Researcher: The target is a clan AA aspartic protease from a Chloroflexota bacterium: MIRGAVNAAYEPIVRIAVRGPSGLSREIEAIVDTGYNGYLTLPPALASALELPFVTSNPGLLADGTEVTFEVRSATVLWDGHPRDIDAHMSDATPLIGMRLLDGHSLHMDVLDGGRVAIAPLTAEPSTP

The starting binder is a nanobody, numbered sequentially along its chain: QVQLVESGGGLVQAGGSLRLSCAVSGRTSSVYAVGWFRQAPGKEREFVATILWKYGWPLYADSVKGRFTISRDTAKNMVFLQMNSLKIEDTALYYCAVGTRSSDYSIYSPDEYDYWGQGTQVTVSS

Predicted starting complex, target first:
Amino acid sequence: MIRGAVNAAYEPIVRIAVRGPSGLSREIEAIVDTGYNGYLTLPPALASALELPFVTSNPGLLADGTEVTFEVRSATVLWDGHPRDIDAHMSDATPLIGMRLLDGHSLHMDVLDGGRVAIAPLTAEPSTP
Amino acid sequence: QVQLVESGGGLVQAGGSLRLSCAVSGRTSSVYAVGWFRQAPGKEREFVATILWKYGWPLYADSVKGRFTISRDTAKNMVFLQMNSLKIEDTALYYCAVGTRSSDYSIYSPDEYDYWGQGTQVTVSS
């Protein structure tokens, strides 16, 4: 189970650990964002500090239709007690946890300042005899 | 049953270094994490560092990042805490602890560690 809290800005925040291939690691705060369909966004400065290897550049569009490329680097996250290798999009904003990390998990939020955030693995329902 | 023996504590001047050791014995196949906690007089036990046993992934409290390094020797069932650039506020009784359940939220909480050593005193003087 991953736990966090909703802050005064109505952002559901969790802390996660991120590691590069050299074993360098940082714990970060990330916003749980169900509108983001990737794994994780990370600042380029953090990616450099963790020596995250380049994977690719993805094309995308800004809201004004401007064509841009989004850099992708590989990272390992400690997710629900286990390392997971994922692709991270580079972004200068606060890190986002996307739907691909949430896959196979329930998300609970008490949406108020200081409200509980809980991410738990989905399990088969117990047999009811 | 898991049994833990800490060693390596002592008196050191500020800016100095110490290396703590934790020998883990008994039923070691169930170990998920081996961590270090510390308790200063009049304070609650606080998280220092942990290493996920199977994965070799170290995690640190913010107050010790860049100064302390946790490592493991799986062949000898040993965990080490290298403490550099020691400060007076690092003075405490240091405990080794073993957690047997996988939970990344709870790894920072003493309540999630099932087995504890007796502690080794670290005293930092000016």

Where do they meet?

Modeller: On target strands carrying A17, R19, E27, L78 and H82, and the loop at D80 and G81. The binder's W57, in CDR2, lies across target residues 17 to 19, 76 to 78 and P83, and hydrogen-bonds to S25. In CDR3, the binder's Y108 hydrogen-bonds to target E27. Every structure and outcome here is an unverified prediction from a structural model.

Researcher: How is binding affected by Y55R/L59P/S102E?

Modeller: Negatively, the model predicts. The binder's Y55 originally hydrogen-bonds to target H82 and rests against P83, while its L59 and S102 only graze the target. The mutant cannot be placed reliably, and no single substitution can be blamed.

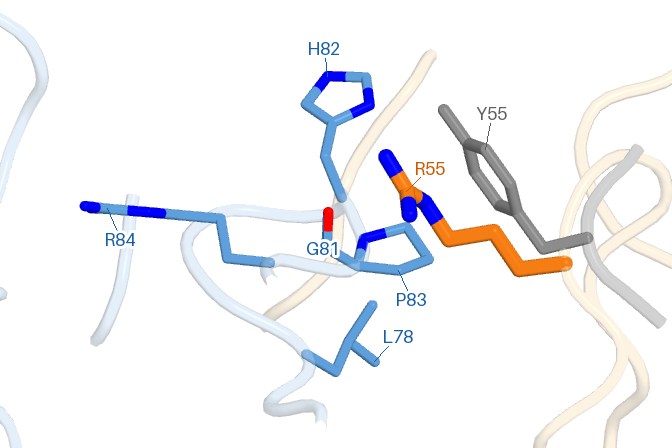
Y55R overlaid on the baseline pose near target H82 and P83, with the old side chain gray, the new one orange and target residues blue. Dashes in these pictures mark polar contacts in a single prediction; the description keeps to bonds found in a majority of the models.

Researcher: Is Y55T/G56Q/D104I worse at binding than the baseline?

Modeller: Yes, it is predicted to be worse, with no dependable pose. Threonine lacks the ring that binder Y55 lays against target P83. In CDR3, isoleucine cannot make D104's side-chain hydrogen bonds, and that residue bonds to the target's D80 backbone. Either could matter, as could replacing the flexible G56.

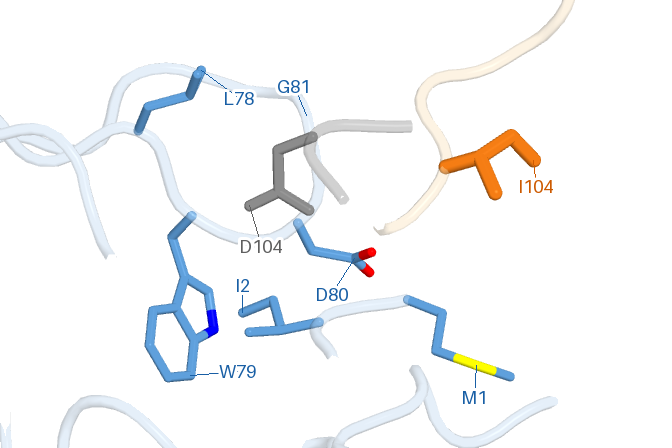
D104I overlaid on the baseline pose near target L78, D80 and G81.

Researcher: Should Y55R/D104E/Y108R be considered a downgrade?

Modeller: Yes, a predicted downgrade. All three original residues hydrogen-bond to the target, at H82, D80 and E27 respectively. Arginine at binder position 108 might seem a good partner for target E27, but the mutant finds no convincing placement.

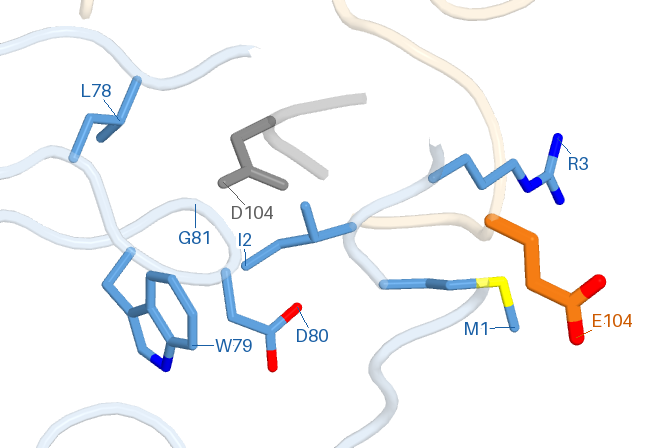
D104E overlaid on the baseline pose near target R3, L78 and D80.

Researcher: Is Y55K/S102G/Y105R tolerated without loss of affinity?

Modeller: No, modelled affinity is lost, and the pose becomes uncertain. The binder gives up Y55's contacts with target H82 and P83, and gains a positive charge where Y105 brushes target R3. Every mutant replacing Y55 so far fares worse, though always alongside other changes.

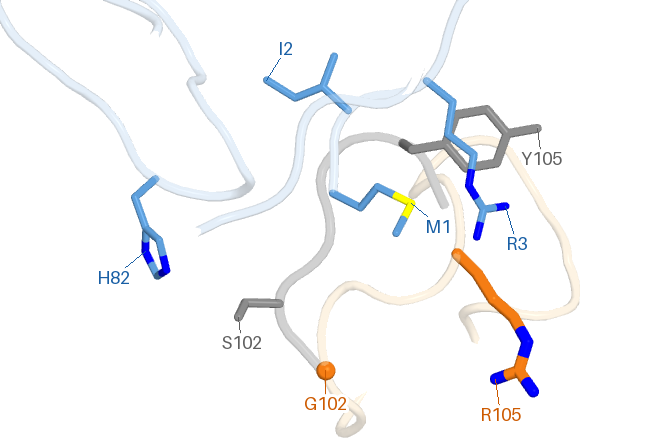
Y105R and S102G overlaid on the baseline pose near target R3 and H82.

Researcher: If we make S102N, do we lose affinity?

Modeller: Yes, predicted affinity falls, and the binder no longer docks convincingly. Its S102, in CDR3, has only a glancing contact with target H82, so the contacts don't explain the loss.

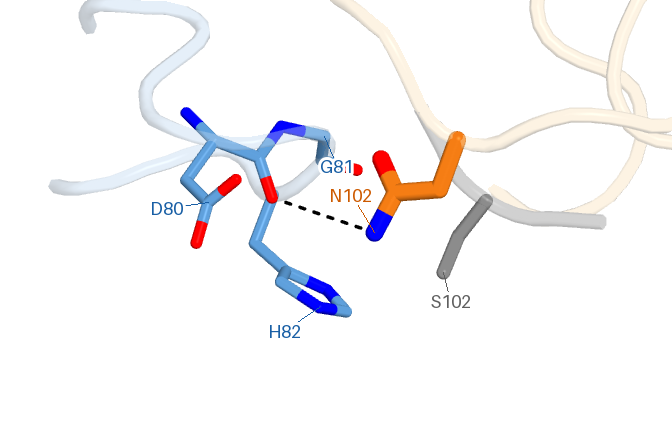
S102N beside target D80, G81 and H82.

Researcher: How is the thermodynamic favourability of binding affected by P58I?

Modeller: It is expected to go down, and no clear pose emerges. The binder's P58 has no lasting target contact. Proline restricts the backbone, so it may help position its neighbour W57.

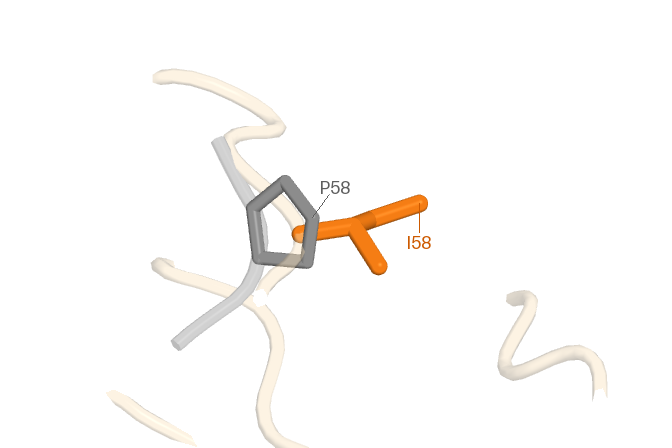
P58I, with no target residue close enough to be drawn.

Researcher: What does D104P do to binding?

Modeller: It weakens it in the prediction, leaving the placement unresolved. The binder's D104 lies against target L78 and D80 and hydrogen-bonds to the D80 backbone. Proline can donate no hydrogen bond and may also distort CDR3.

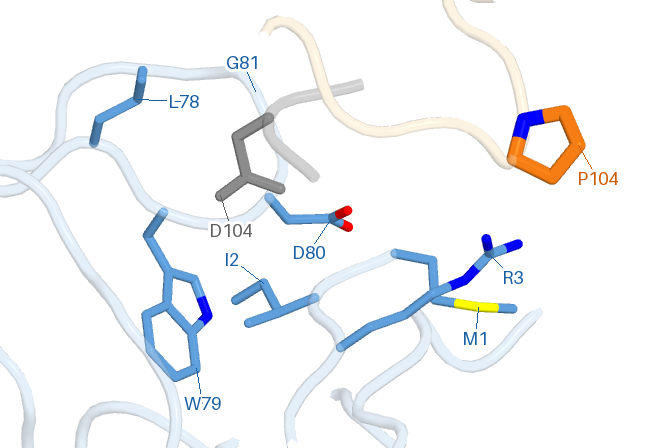
D104P overlaid on the baseline pose near target L78, D80 and G81.

Researcher: Does L59V bind worse than the baseline?

Modeller: Yes, worse by prediction, and without a trustworthy pose. The binder's L59, in CDR2, only just reaches target A17, S25 and L78. The shorter valine probably falls short of this largely nonpolar patch.

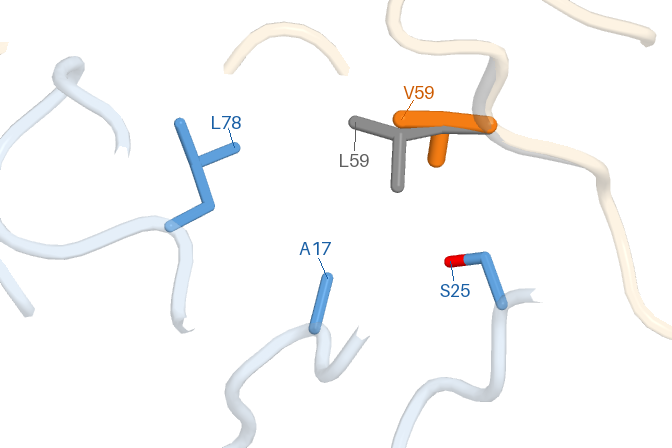
L59V overlaid on the baseline pose near target A17, S25 and L78.

Researcher: Would V31T/G56D/S103D count as a downgrade?

Modeller: No, it is a predicted upgrade and becomes the baseline. Binder position 31 stays off the target, and 103 keeps a light touch on target M1 while losing G81. The new D56 just reaches target R19, and the backbone of binder Y55 gains a hydrogen bond to that arginine. An acid near a positive side chain plausibly helps, but the three substitutions share the credit.

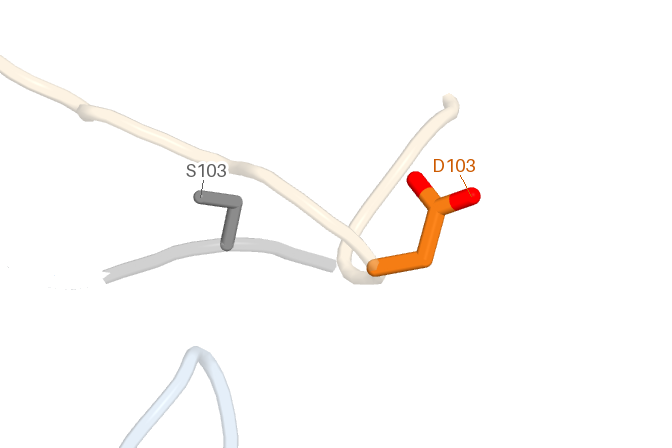
S103D, with the old binder overlaid on the new pose and no target residue close enough to be drawn.

Researcher: Can the new baseline take L59F without losing affinity?

Modeller: Yes, and computed affinity even improves, so we carry it forward. In that baseline, binder L59 leans on target E27, whereas phenylalanine also covers A17 and L78. The backbone of binder D56 gains a hydrogen bond to target R19, and binder D62 no longer sits close to the like-charged target E27. Taken with the valine result, this suggests the patch rewards a larger hydrophobic side chain.

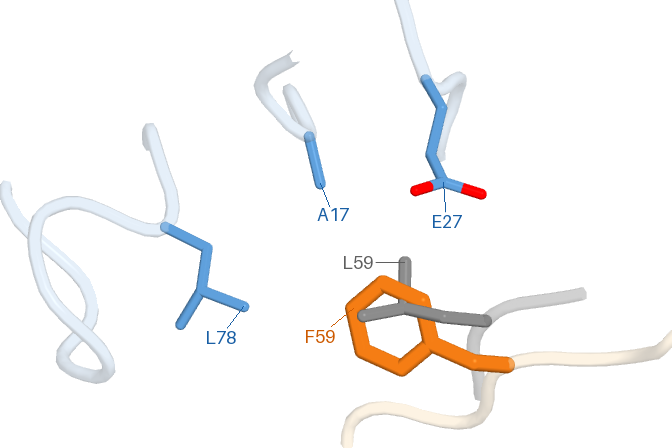
L59F beside target A17, E27 and L78.

Researcher: Does D103G cost us affinity?

Modeller: No, predicted affinity is about the same, and the baseline keeps D103. The aspartate only skims target M1, and glycine skims M1, D80 and G81. The charge seems to contribute little in this baseline.

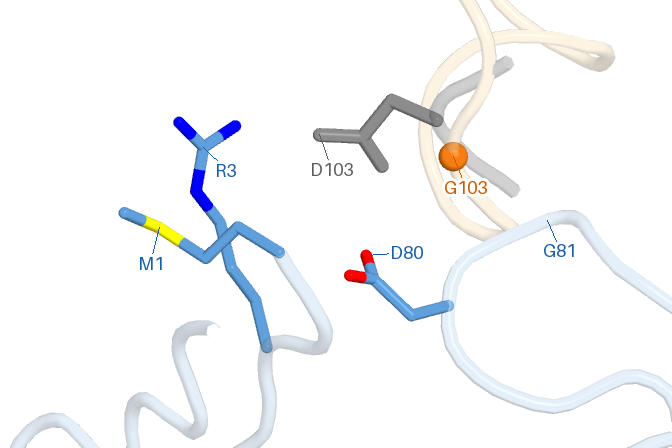
D103G beside target M1, R3, D80 and G81.

Researcher: What happens to the favourability of binding with L52W/D104E/Y105G?

Modeller: It drops sharply in the model, and no reliable pose remains. The binder's L52, in CDR2, sits against target L78, where tryptophan may be too bulky. Its D104 and Y105 have no persistent target contact in this baseline, though changing them could reshape CDR3. These effects cannot be separated.

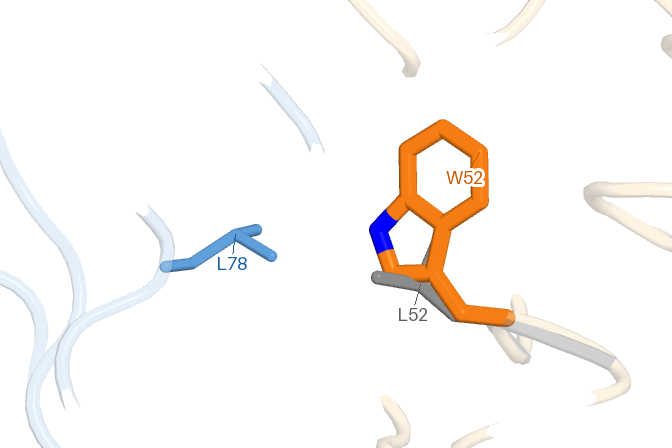
L52W overlaid on the baseline pose beside target L78.

Researcher: How does Y32L/L52I/S102R affect binding?

Modeller: Very negatively, by prediction, with no settled placement. The binder's Y32, in CDR1, rests on target G81 and hydrogen-bonds to its backbone, a bond leucine's side chain cannot make. Isoleucine alters the shape facing target L78, and arginine adds bulk where serine grazes target D80, G81 and H82. Any of these could contribute.

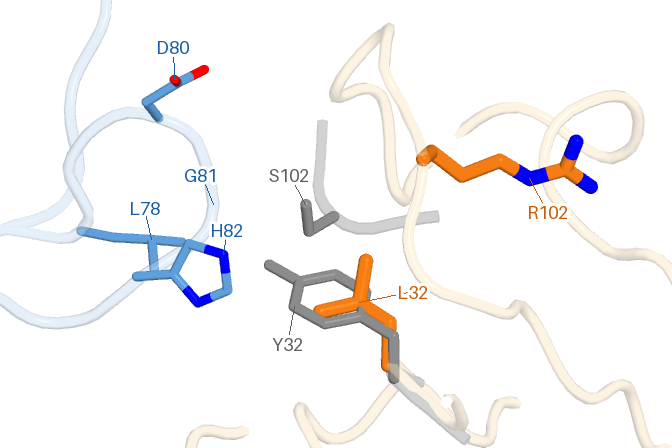
S102R and Y32L overlaid on the baseline pose near target D80, G81 and H82.

Researcher: Is Y32F a worse binder than the baseline?

Modeller: Yes, it is predicted to be far worse. The ring still rests on target G81, but without the hydroxyl the hydrogen bond to that backbone disappears. The bond from binder D56's backbone to target R19 goes too. The hydroxyl apparently helps hold the wider interface in register.

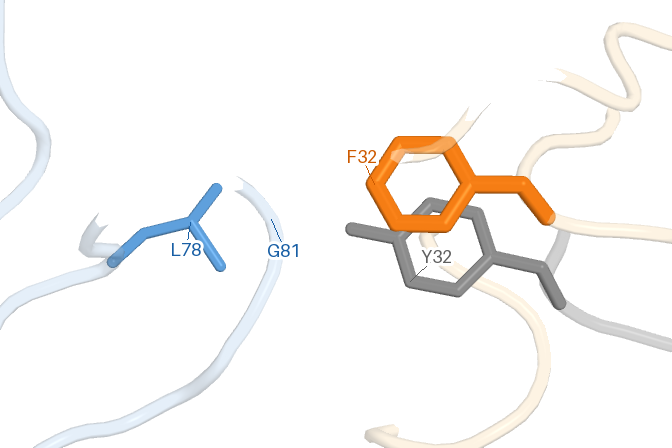
Y32F beside target L78 and G81.

Researcher: Should we regard D104Y as a downgrade?

Modeller: No, the model makes it an upgrade, and we keep it. Binder D104 has no steady partner in this baseline. Tyrosine lies against target I16, A17, E27 and L78 and hydrogen-bonds to E27. Its ring and hydroxyl seem to suit a nonpolar patch edged by an acid, offering a combination that proline, isoleucine and glutamate lack.

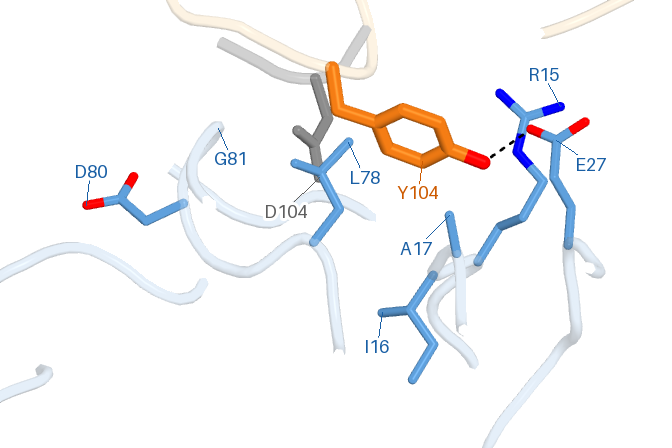
D104Y beside target I16, A17, E27 and L78.

Researcher: Which design is best overall?

Modeller: V31T/G56D/L59F/S103D/D104Y, which has a confidently modelled interface and is predicted to bind far better than the start: QVQLVESGGGLVQAGGSLRLSCAVSGRTSSTYAVGWFRQAPGKEREFVATILWKYDWPFYADSVKGRFTISRDTAKNMVFLQMNSLKIEDTALYYCAVGTRSDYYSIYSPDEYDYWGQGTQVTVSS

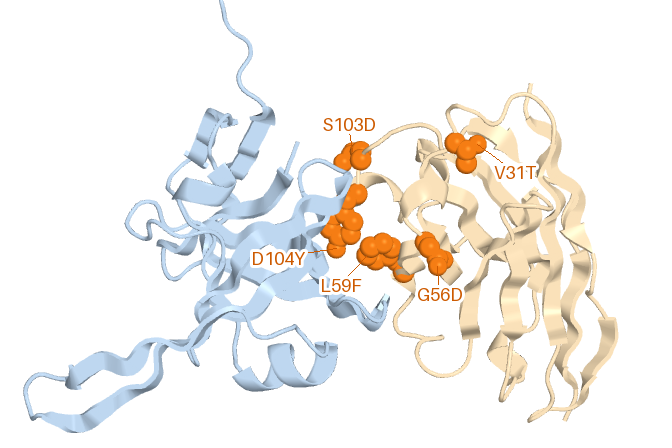
The whole final complex, with the target pale blue, the binder pale orange and side chains that differ from the start as orange spheres.

Researcher: What does this target want from a binder?

Modeller: The predictions favour aromatic coverage of the surface around target A17 and L78, supplied by the binder's W57, F59 and Y104, with L52 also against L78. They favour tyrosines where hydrogen-bond partners border that surface: binder Y32 for the target's G81 backbone, Y55 for H82, and Y104 and Y108 for E27. Of these, the case for Y32's hydroxyl is the most direct.

Target R19 engages the backbone of binder Y55 and D56. In the final design, binder D103 forms a salt bridge with target R3, and binder Y105 lies on target I2 and R3 and hydrogen-bonds to the R15 backbone. Neither is varied in that setting.

The predictions argue against removing the binder's Y32 hydroxyl, shrinking position 59 or putting proline at 104. They also favour keeping its P58 and S102, despite little direct contact, and more tentatively L52 and Y55, which are only replaced in combinations.